Mutations in a minibinder directed at glutathione peroxidase

The starting design was a 63-residue, four-helix minibinder modelled against glutathione peroxidase, an enzyme that reduces peroxides. All structures and binding outcomes here are computational predictions, not assay results.

Target sequence: MAIFSSIGGVLGYETLPEGVKSKSFYDLKANLPGKDKVYDFSELKGKPVLIVNTASKCGFTPQYTGLEELYKTYHDRGLEVLGFPSNEFGGQEPGSDEDIASFCTLNHGVTFPLMKKTEVNGKNMNEVFAWLKSQKGEHAQGIAGTTAIKWNFTKFLVDRNGNVVGRYGSTTKPETLKAEIEKLL

Starting binder sequence: DEEEEELILAAAEEWLEEDVEEFPEADDFLSYFKEVIGEDYYKKNLSSKVLREIRRMYRRIKR

This is the structural model for those sequences.
């Protein structure tokens, strides 16, 4: 028997919303901090996009600096970087949207857009992550083929045509993505 | 709890699949894992059983 059998609740049996897979990337929306503020993904047409779930109290928070460096290096050539704060992994994003923004700016100099704190797994997952996972669900060969995000700082790379071209786990440092990003510019 | 332990094992497996070559020994990975997820969370949620399973993953993947 597996040490932790998964029955409908953990890694192998995520149910994605019906119909999500057939949507265009450019039909998606994400909530911004503040009342009724929305980031419309139609604004991303023609741009490569790096999307990352984040947490300000994670041991991977030095990655904010690397993400900002990618943003500053490539933004004028079309790259967008979008951060999706989430408290789902170890409770490592407990603060308000204002606390998250202040921490990221003060400690890591973040200038790329951060969305409103959201869920990336489970019944209340946001539509952006539901879509991303429907397009690129498995990280690597040999791991049980699951769509679920495993921890903070999972990264998705989307090309200029709205196709997911890469999914990278938490340990992938942002700076190692430069070559892949340049292929899309 | 069981959900938390399953999440931890999935994270460990993903990270080892990505980076096992960065860790000469299983204990090098466990030290890194502890640093990343935070010592208090690690102590609270990584039972001896979970630790043994992560060491087995390490050996399987390192192969």
């Amino acid at each position: 028997m597996a040490i932790f059998s998964s029955i409908g609740g953990v890694l192998g049996y995520e149910t994605l919303p019906e119909g999500v897979k057939s949507k265009s990337f450019y039909d998606l929306k994400a909530n911004l901090p503040g009342k009724d503020k929305v980031y419309d993904f139609s604004e991303l047409k023609g741009k490569p996009v790096l999307i990352v779930n984040t947490a300000s109290k994670c041991g991977f928070t030095p990655q904010y600096t690397g993400l900002e460096e990618l943003y500053k290096t490539y933004h004028d050539r079309g790259l967008e970087v979008l951060g999706f704060p989430s408290n789902e992994f170890g409770g490592q994003e407990p603060g308000s949207d204002e606390d998250i923004a202040s921490f990221c700016t003060l400690n890591h100099g973040v200038t790329f857009p951060l969305m409103k704190k959201t869920e990336v797994n489970g019944k209340n997952m946001n539509e952006v992550f539901a879509w991303l996972k429907s397009q690129k669900g498995e990280h690597a060969q040999g791991i049980a083929g699951t769509t679920a995000i495993k921890w903070n700082f999972t990264k998705f790379l989307v090309d200029r045509n709205g196709n997911v071209v890469g999914r990278y786990g938490s340990t992938t440092k942002p700076e190692t993505l430069k070559a892949e990003i340049e292929k899309l510019l | 709890d069981e959900e938390e332990e399953e999440l931890i094992l999935a994270a460990a497996e993903e990270w080892l699949e990505e980076d096992v070559e960065e860790f000469p020994e299983a204990d090098d990975f466990l030290s890194y894992f502890k640093e990343v997820i935070g010592e208090d969370y690690y102590k609270k949620n990584l039972s001896s059983k979970v630790l043994r399973e992560i060491r087995r993953m390490y050996r399987r993947i390192k192969r």

The binder's first helix ran past target Leu11, Phe89, Lys150 and Trp151 to the Gly169–Thr171 loop. Its second helix covered target Gly59 and Phe60, while the third and fourth reached Gly90 and Ile3, respectively. Each design was compared with the current lead, initially this starting design. Mutated residues belong to the binder, and their contact partners to the target.

1. Trp15Asn+Tyr32Trp+Ile37Leu altered three central residues. Trp15 lay against target Phe60, Trp151, Ser170 and Thr171, Tyr32 against Phe60 and Thr171, and Ile37 against Trp151, with a backbone hydrogen bond to Gln92. The combination was predicted to weaken binding. No reliable pose emerged; losing the large Trp15 ring was a plausible but unisolated cause.

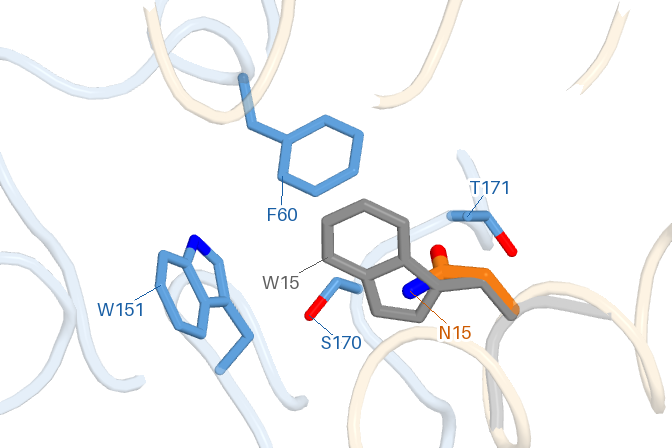
Trp15Asn overlaid on the earlier pose near target Phe60 and Trp151, with the old side chain gray, the new one orange and target residues blue. The close-ups each come from a single predicted structure, whose polar contacts are dashed; some don't hold up in repeat predictions, and the text doesn't count them.

2. In Ala10Ile+Glu13Ala+Glu18Gln, Ala10 had touched target Leu11, Glu13 had grazed Gly142 and Ile143, and Glu18 had hydrogen-bonded to Gly169 and Thr171. This design scored below the lead. Its placement was uncertain, and crowding at position 10 could not be distinguished from altered polar contacts.

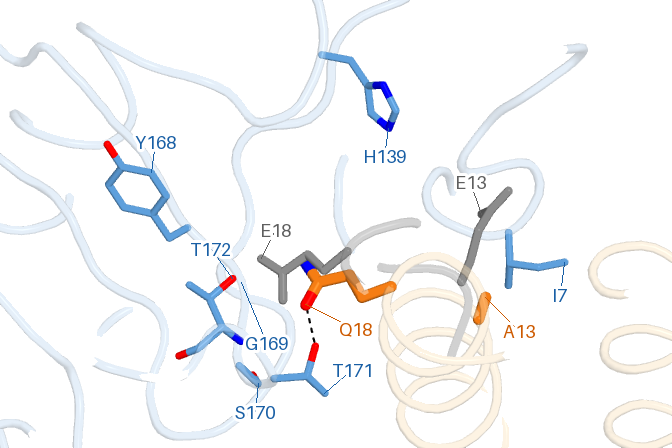
Glu18Gln and Glu13Ala with target Ile7, His139 and Tyr168–Thr172.

3. Val36Ala+Lys49Ile changed a valine that rested on target Phe60, backbone bonded to Gly59, and a lysine beside Ile3. Predicted affinity was essentially unchanged, and the lead stayed. All these contacts survived, suggesting that neither original side chain was essential.

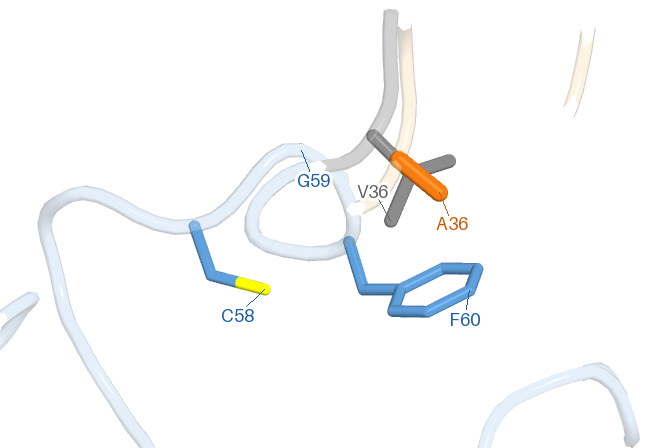
Val36Ala beside target Cys58, Gly59 and Phe60.

4. Leu7Phe enlarged a residue nestled against target Phe89 and Trp151. The mutation was computed to be unfavorable. The binder lacked a dependable pose, perhaps because a rigid ring fitted poorly between these aromatic neighbors.

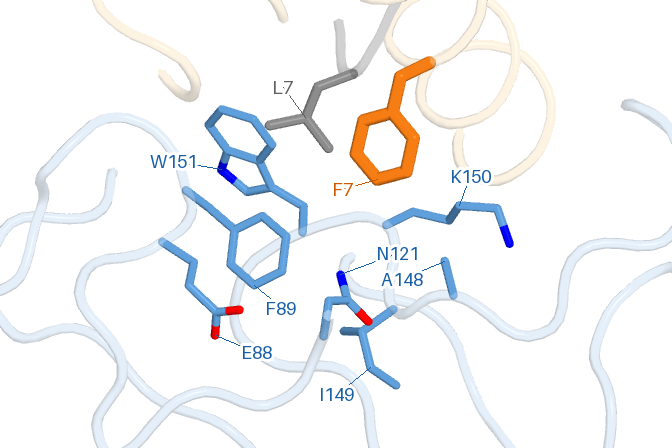
Leu7Phe among target Phe89, Lys150 and Trp151.

5. Glu18His replaced the carboxylate bonded to the target's Gly169 backbone and to Thr171. It was expected to reduce affinity. With no trustworthy pose to inspect, one could only infer that the imidazole matched the loop's hydrogen-bonding geometry poorly.

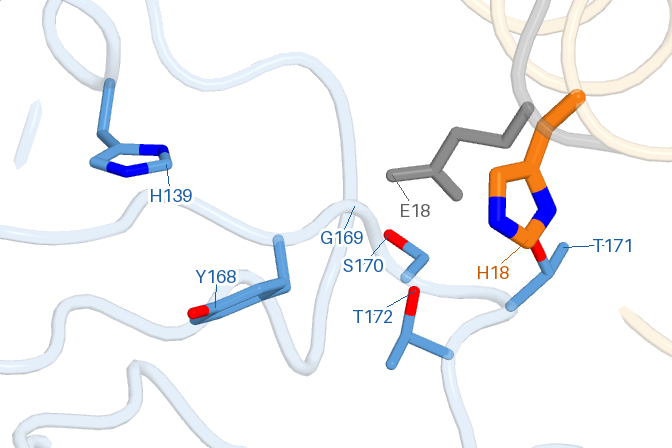
Glu18His beside target Gly169, Thr171 and Thr172.

6. Val36Met lengthened the side chain on target Phe60, next to the backbone bond with Gly59. It was predicted to strengthen binding greatly and became the current lead. Methionine kept both interactions and also lay against Gly59, while binder Glu13 gained a hydrogen bond to the target's Ala144 backbone. The flexible, nonpolar chain probably covered surface beyond the reach of valine or alanine.

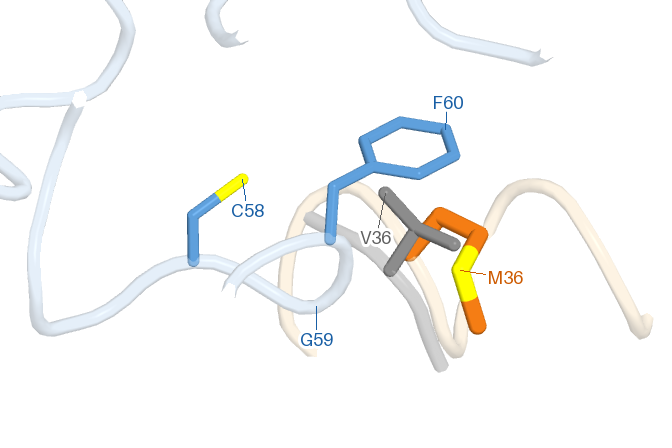
Val36Met beside target Cys58, Gly59 and Phe60.

7. Glu6Leu+Glu35Ser removed two acids, the first touching target Phe4 and the second skimming Gly59. The design scored level with the lead and was not retained. Leu6 only brushed target Leu11 and Ile143, and Ser35 remained marginal. Binder Ala10 gained contact with target Ile143, to no evident net benefit.

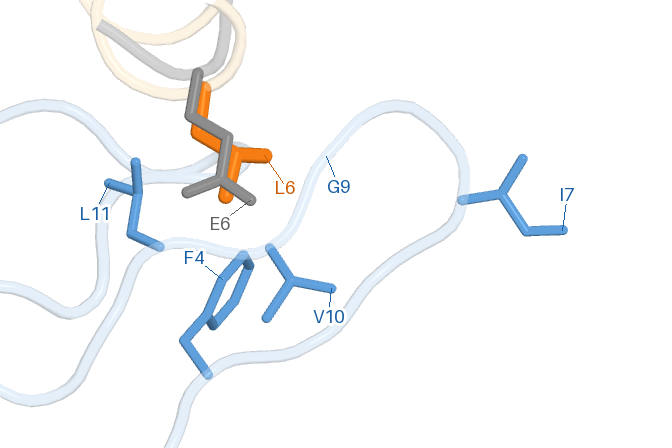
Glu6Leu near target Phe4, Ile7, Val10 and Leu11.

8. Glu17Asp shortened an acid resting on target Ala140. No appreciable change in binding was predicted, so the lead stood. Aspartate made only glancing contact with Ala140 and Gln141, implying that this position contributed little.

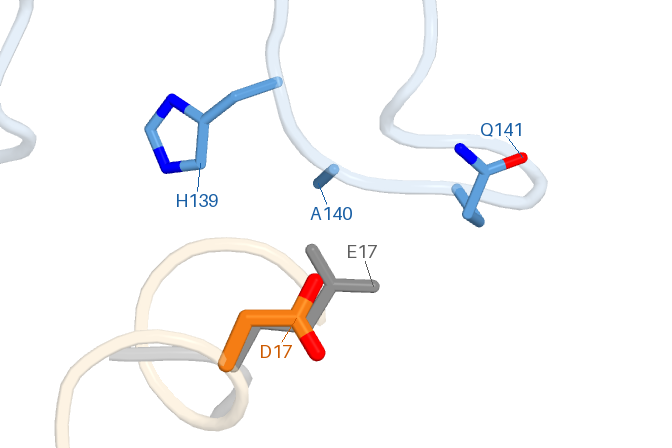
Glu17Asp near target His139, Ala140 and Gln141.

9. Glu3Trp+Tyr41Phe changed a glutamate scarcely reaching target Val10 and a tyrosine lying on Gly90 and Trp151. The pair was predicted to destabilize the complex. Trp3 settled against Val10 and Phe41 kept the tyrosine's partners, so the contacts did not explain the decline.

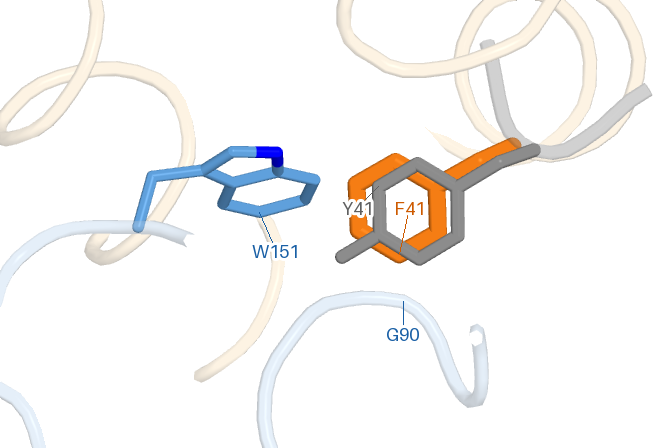
Tyr41Phe beside target Gly90 and Trp151.

10. In Glu14Leu+Asp19Thr, Glu14 had lain against target Lys150, close to the like-charged Glu138, and Asp19 had hydrogen-bonded to Thr171. A large reduction in affinity was predicted. No credible pose remained. Losing an acid beside Lys150 may have outweighed any relief of repulsion, although Thr19 could also have been responsible.

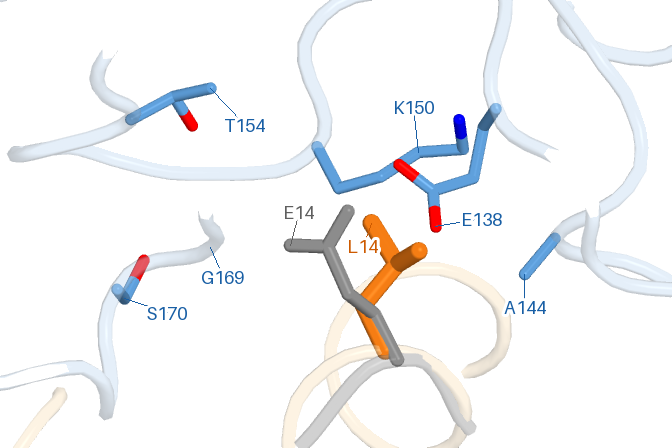
Glu14Leu overlaid on the earlier pose near target Glu138 and Lys150.

11. Asp19His altered only the residue hydrogen-bonded to target Thr171. It scored below the lead. Histidine contacted Thr171 and bonded to both its side chain and backbone, but binder Glu18 lost its own bond to that backbone. The neighbors may have competed for one partner.

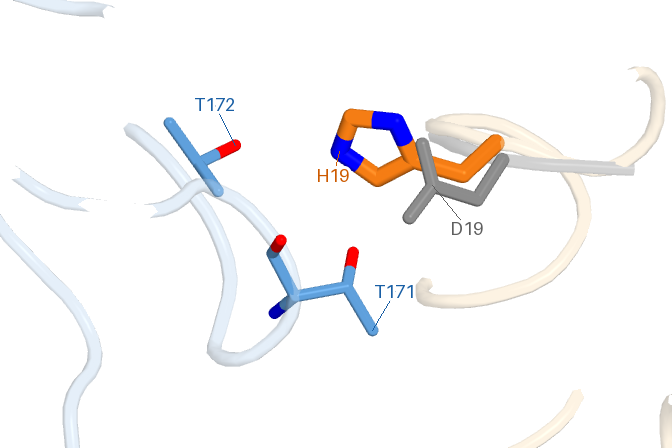
Asp19His beside target Thr171 and Thr172.

12. Glu6Leu+Asp19Ile+Ile37Val changed the acid on target Phe4, the acid bonded to Thr171 and the isoleucine on Trp151. The combination was expected to enhance affinity and became the current lead. Leu6 now lay on target Leu11 and Ile19 on Thr171, while Val37 preserved the Trp151 contact and the backbone bond to Gln92. Binder Ala10 gained target Ile143, though binder Leu7 and Ala11 left Trp151. Replacing acids with nonpolar groups plausibly eased burial, but no mutation could be credited individually.

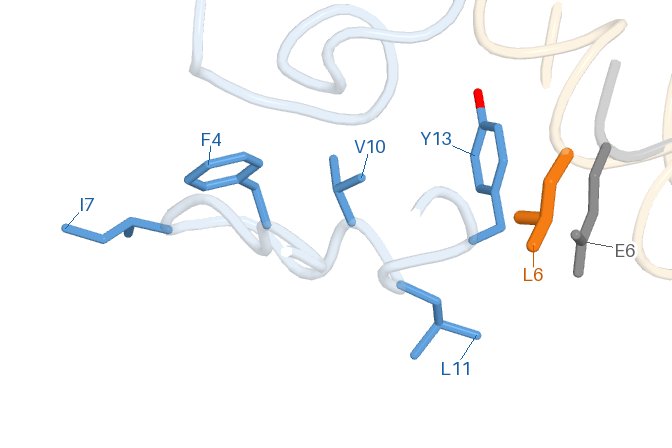
Glu6Leu near target Phe4, Ile7, Val10 and Leu11.

13. Trp15Met removed the indole touching target Phe60, Trp151, Ser170 and Thr171. Weaker binding was predicted. Methionine held all but Ser170; binder Leu7 and Ala11 shifted from target Lys150 to Trp151, and binder Glu18 lost its bond to the Thr172 backbone. The broad ring probably both filled this site and positioned the first helix.

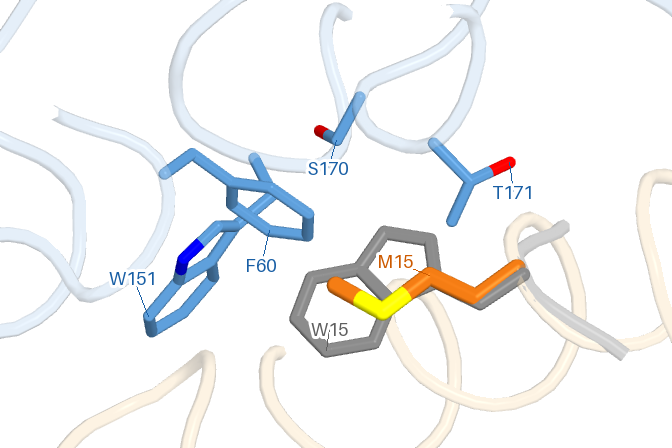
Trp15Met among target Phe60, Trp151, Ser170 and Thr171.

14. Glu3Gln+Glu18Arg changed Glu3, which had no persistent contact, and Glu18, by then hydrogen-bonded to target Gly169, Thr171 and Thr172. The pair was computed to be highly unfavorable. The binder could not be placed reliably. Arginine was the likelier cause, being long, positive and unable to accept hydrogen bonds through its side chain.

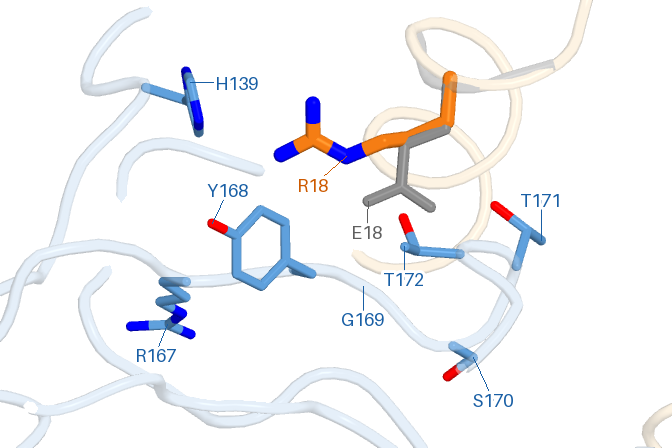
Glu18Arg overlaid on the earlier pose near target Arg167–Thr172.

15. Trp15Met+Tyr41Phe altered two residues touching target Trp151, with Trp15 also on Phe60, Ser170 and Thr171, and Tyr41 on Gly90. This design scored far below the lead. Met15 again missed Ser170, the Lys150 contacts of binder Leu7 and Ala11 vanished, and binder Glu18 lost the Thr172 backbone. Phe41 kept its partners. The steeper fall than with Trp15Met alone suggested that the tyrosine hydroxyl mattered, for reasons the contacts did not reveal.

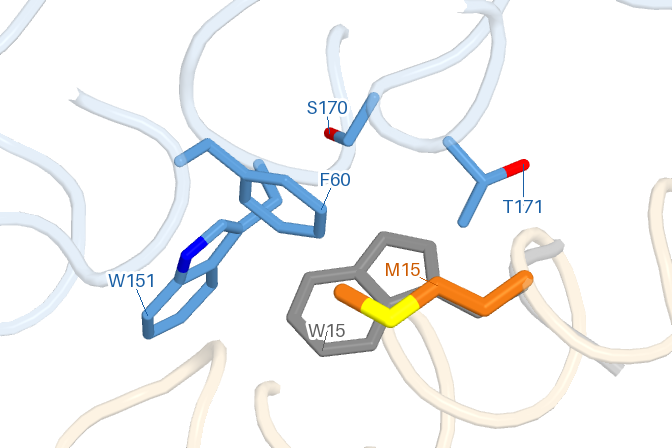
Trp15Met among target Phe60, Trp151, Ser170 and Thr171.

16. Gly38Leu added a side chain to a loop residue that grazed target Gln92. It was predicted to destabilize the complex severely. The binder adopted a different pose, with Leu38 just reaching target Val10. The original arrangement may have required glycine's small size or backbone freedom.

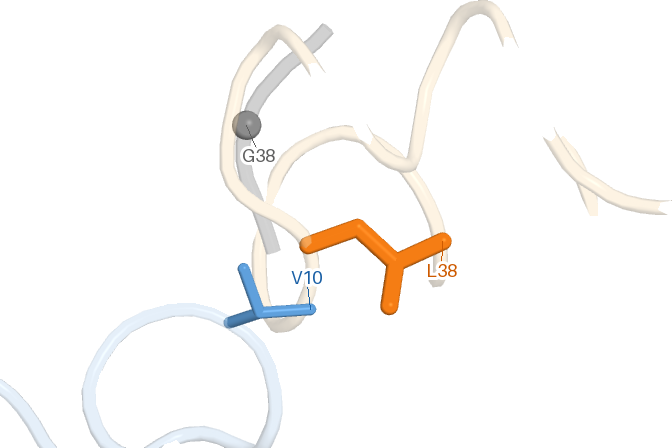
Gly38Leu near target Val10, with the old binder overlaid on the new pose.

17. Gly38Met placed an unbranched chain at the same glycine near target Gln92. Affinity was expected to fall sharply. No convincing pose was found, suggesting that side-chain flexibility could not make up for losing glycine.

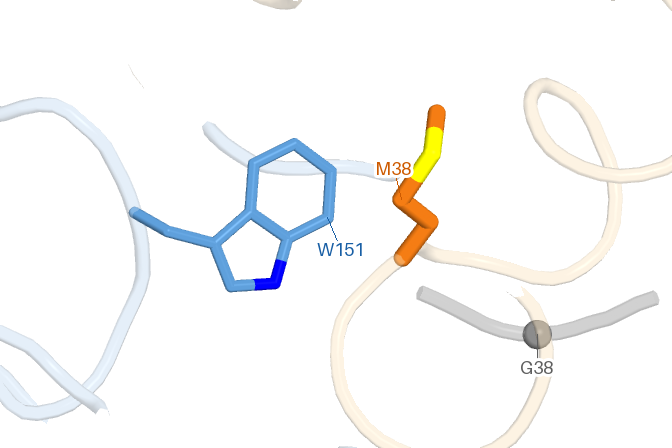
Gly38Met overlaid on the earlier pose near target Trp151.

18. Glu17Asp+Glu18Asn shortened Glu17, which now lacked a stable contact, and Glu18, bonded to target Gly169, Thr171 and Thr172. The pair was predicted to strengthen binding and became the current lead. Asp17 stayed clear of the target, while Asn18 bonded to both threonines but gave up Gly169 and the backbone bonds. Because Glu17Asp had been neutral in an earlier lead, asparagine was the likelier contributor, its compact amide perhaps suiting the threonine hydroxyls.

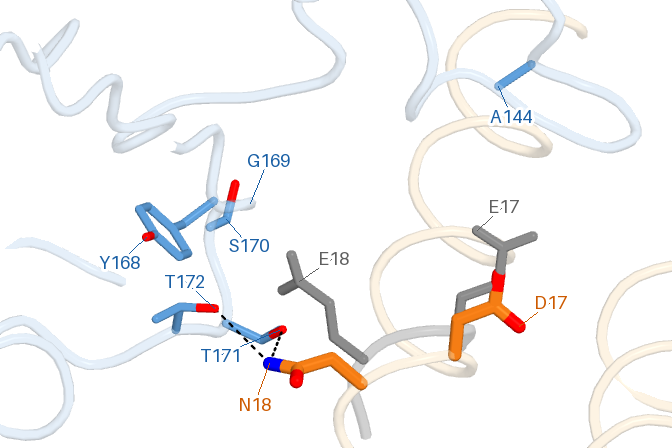
Glu18Asn and Glu17Asp with target Ala144 and Tyr168–Thr172.

The best design overall carried Glu6Leu+Glu17Asp+Glu18Asn+Asp19Ile+Val36Met+Ile37Val. It scored far above the starting design, and its interface was predicted with confidence.

Final binder sequence: DEEEELLILAAAEEWLDNIVEEFPEADDFLSYFKEMVGEDYYKKNLSSKVLREIRRMYRRIKR

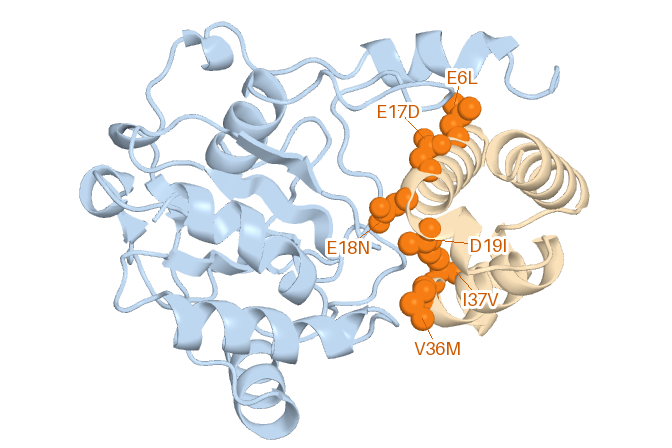
The final complex, with the target pale blue, the binder pale orange and side chains differing from the start as orange spheres.

The predictions favored a nonpolar core over target Phe60 and Trp151, formed by binder Trp15, Tyr32, Met36, Val37 and Tyr41 and edged by backbone bonds to target Gly59 and Gln92. The clearest preferences were for tryptophan at binder position 15 and methionine at 36, with tyrosine apparently preferred at 41. At the target's Thr171–Thr172 pair, they favored a compact hydrogen-bonding residue at binder position 18, with an aliphatic neighbor at 19. Binder Leu6 suited the nonpolar patch of target Ile7, Val10 and Leu11, and binder Glu14 appeared worth keeping beside target Lys150, although the evidence for positions 6, 14 and 19, and for Asn18, came from combined mutations. The predictions argued against phenylalanine at binder position 7, histidine at 18 or 19, probably arginine at 18, and bulky replacements for Gly38.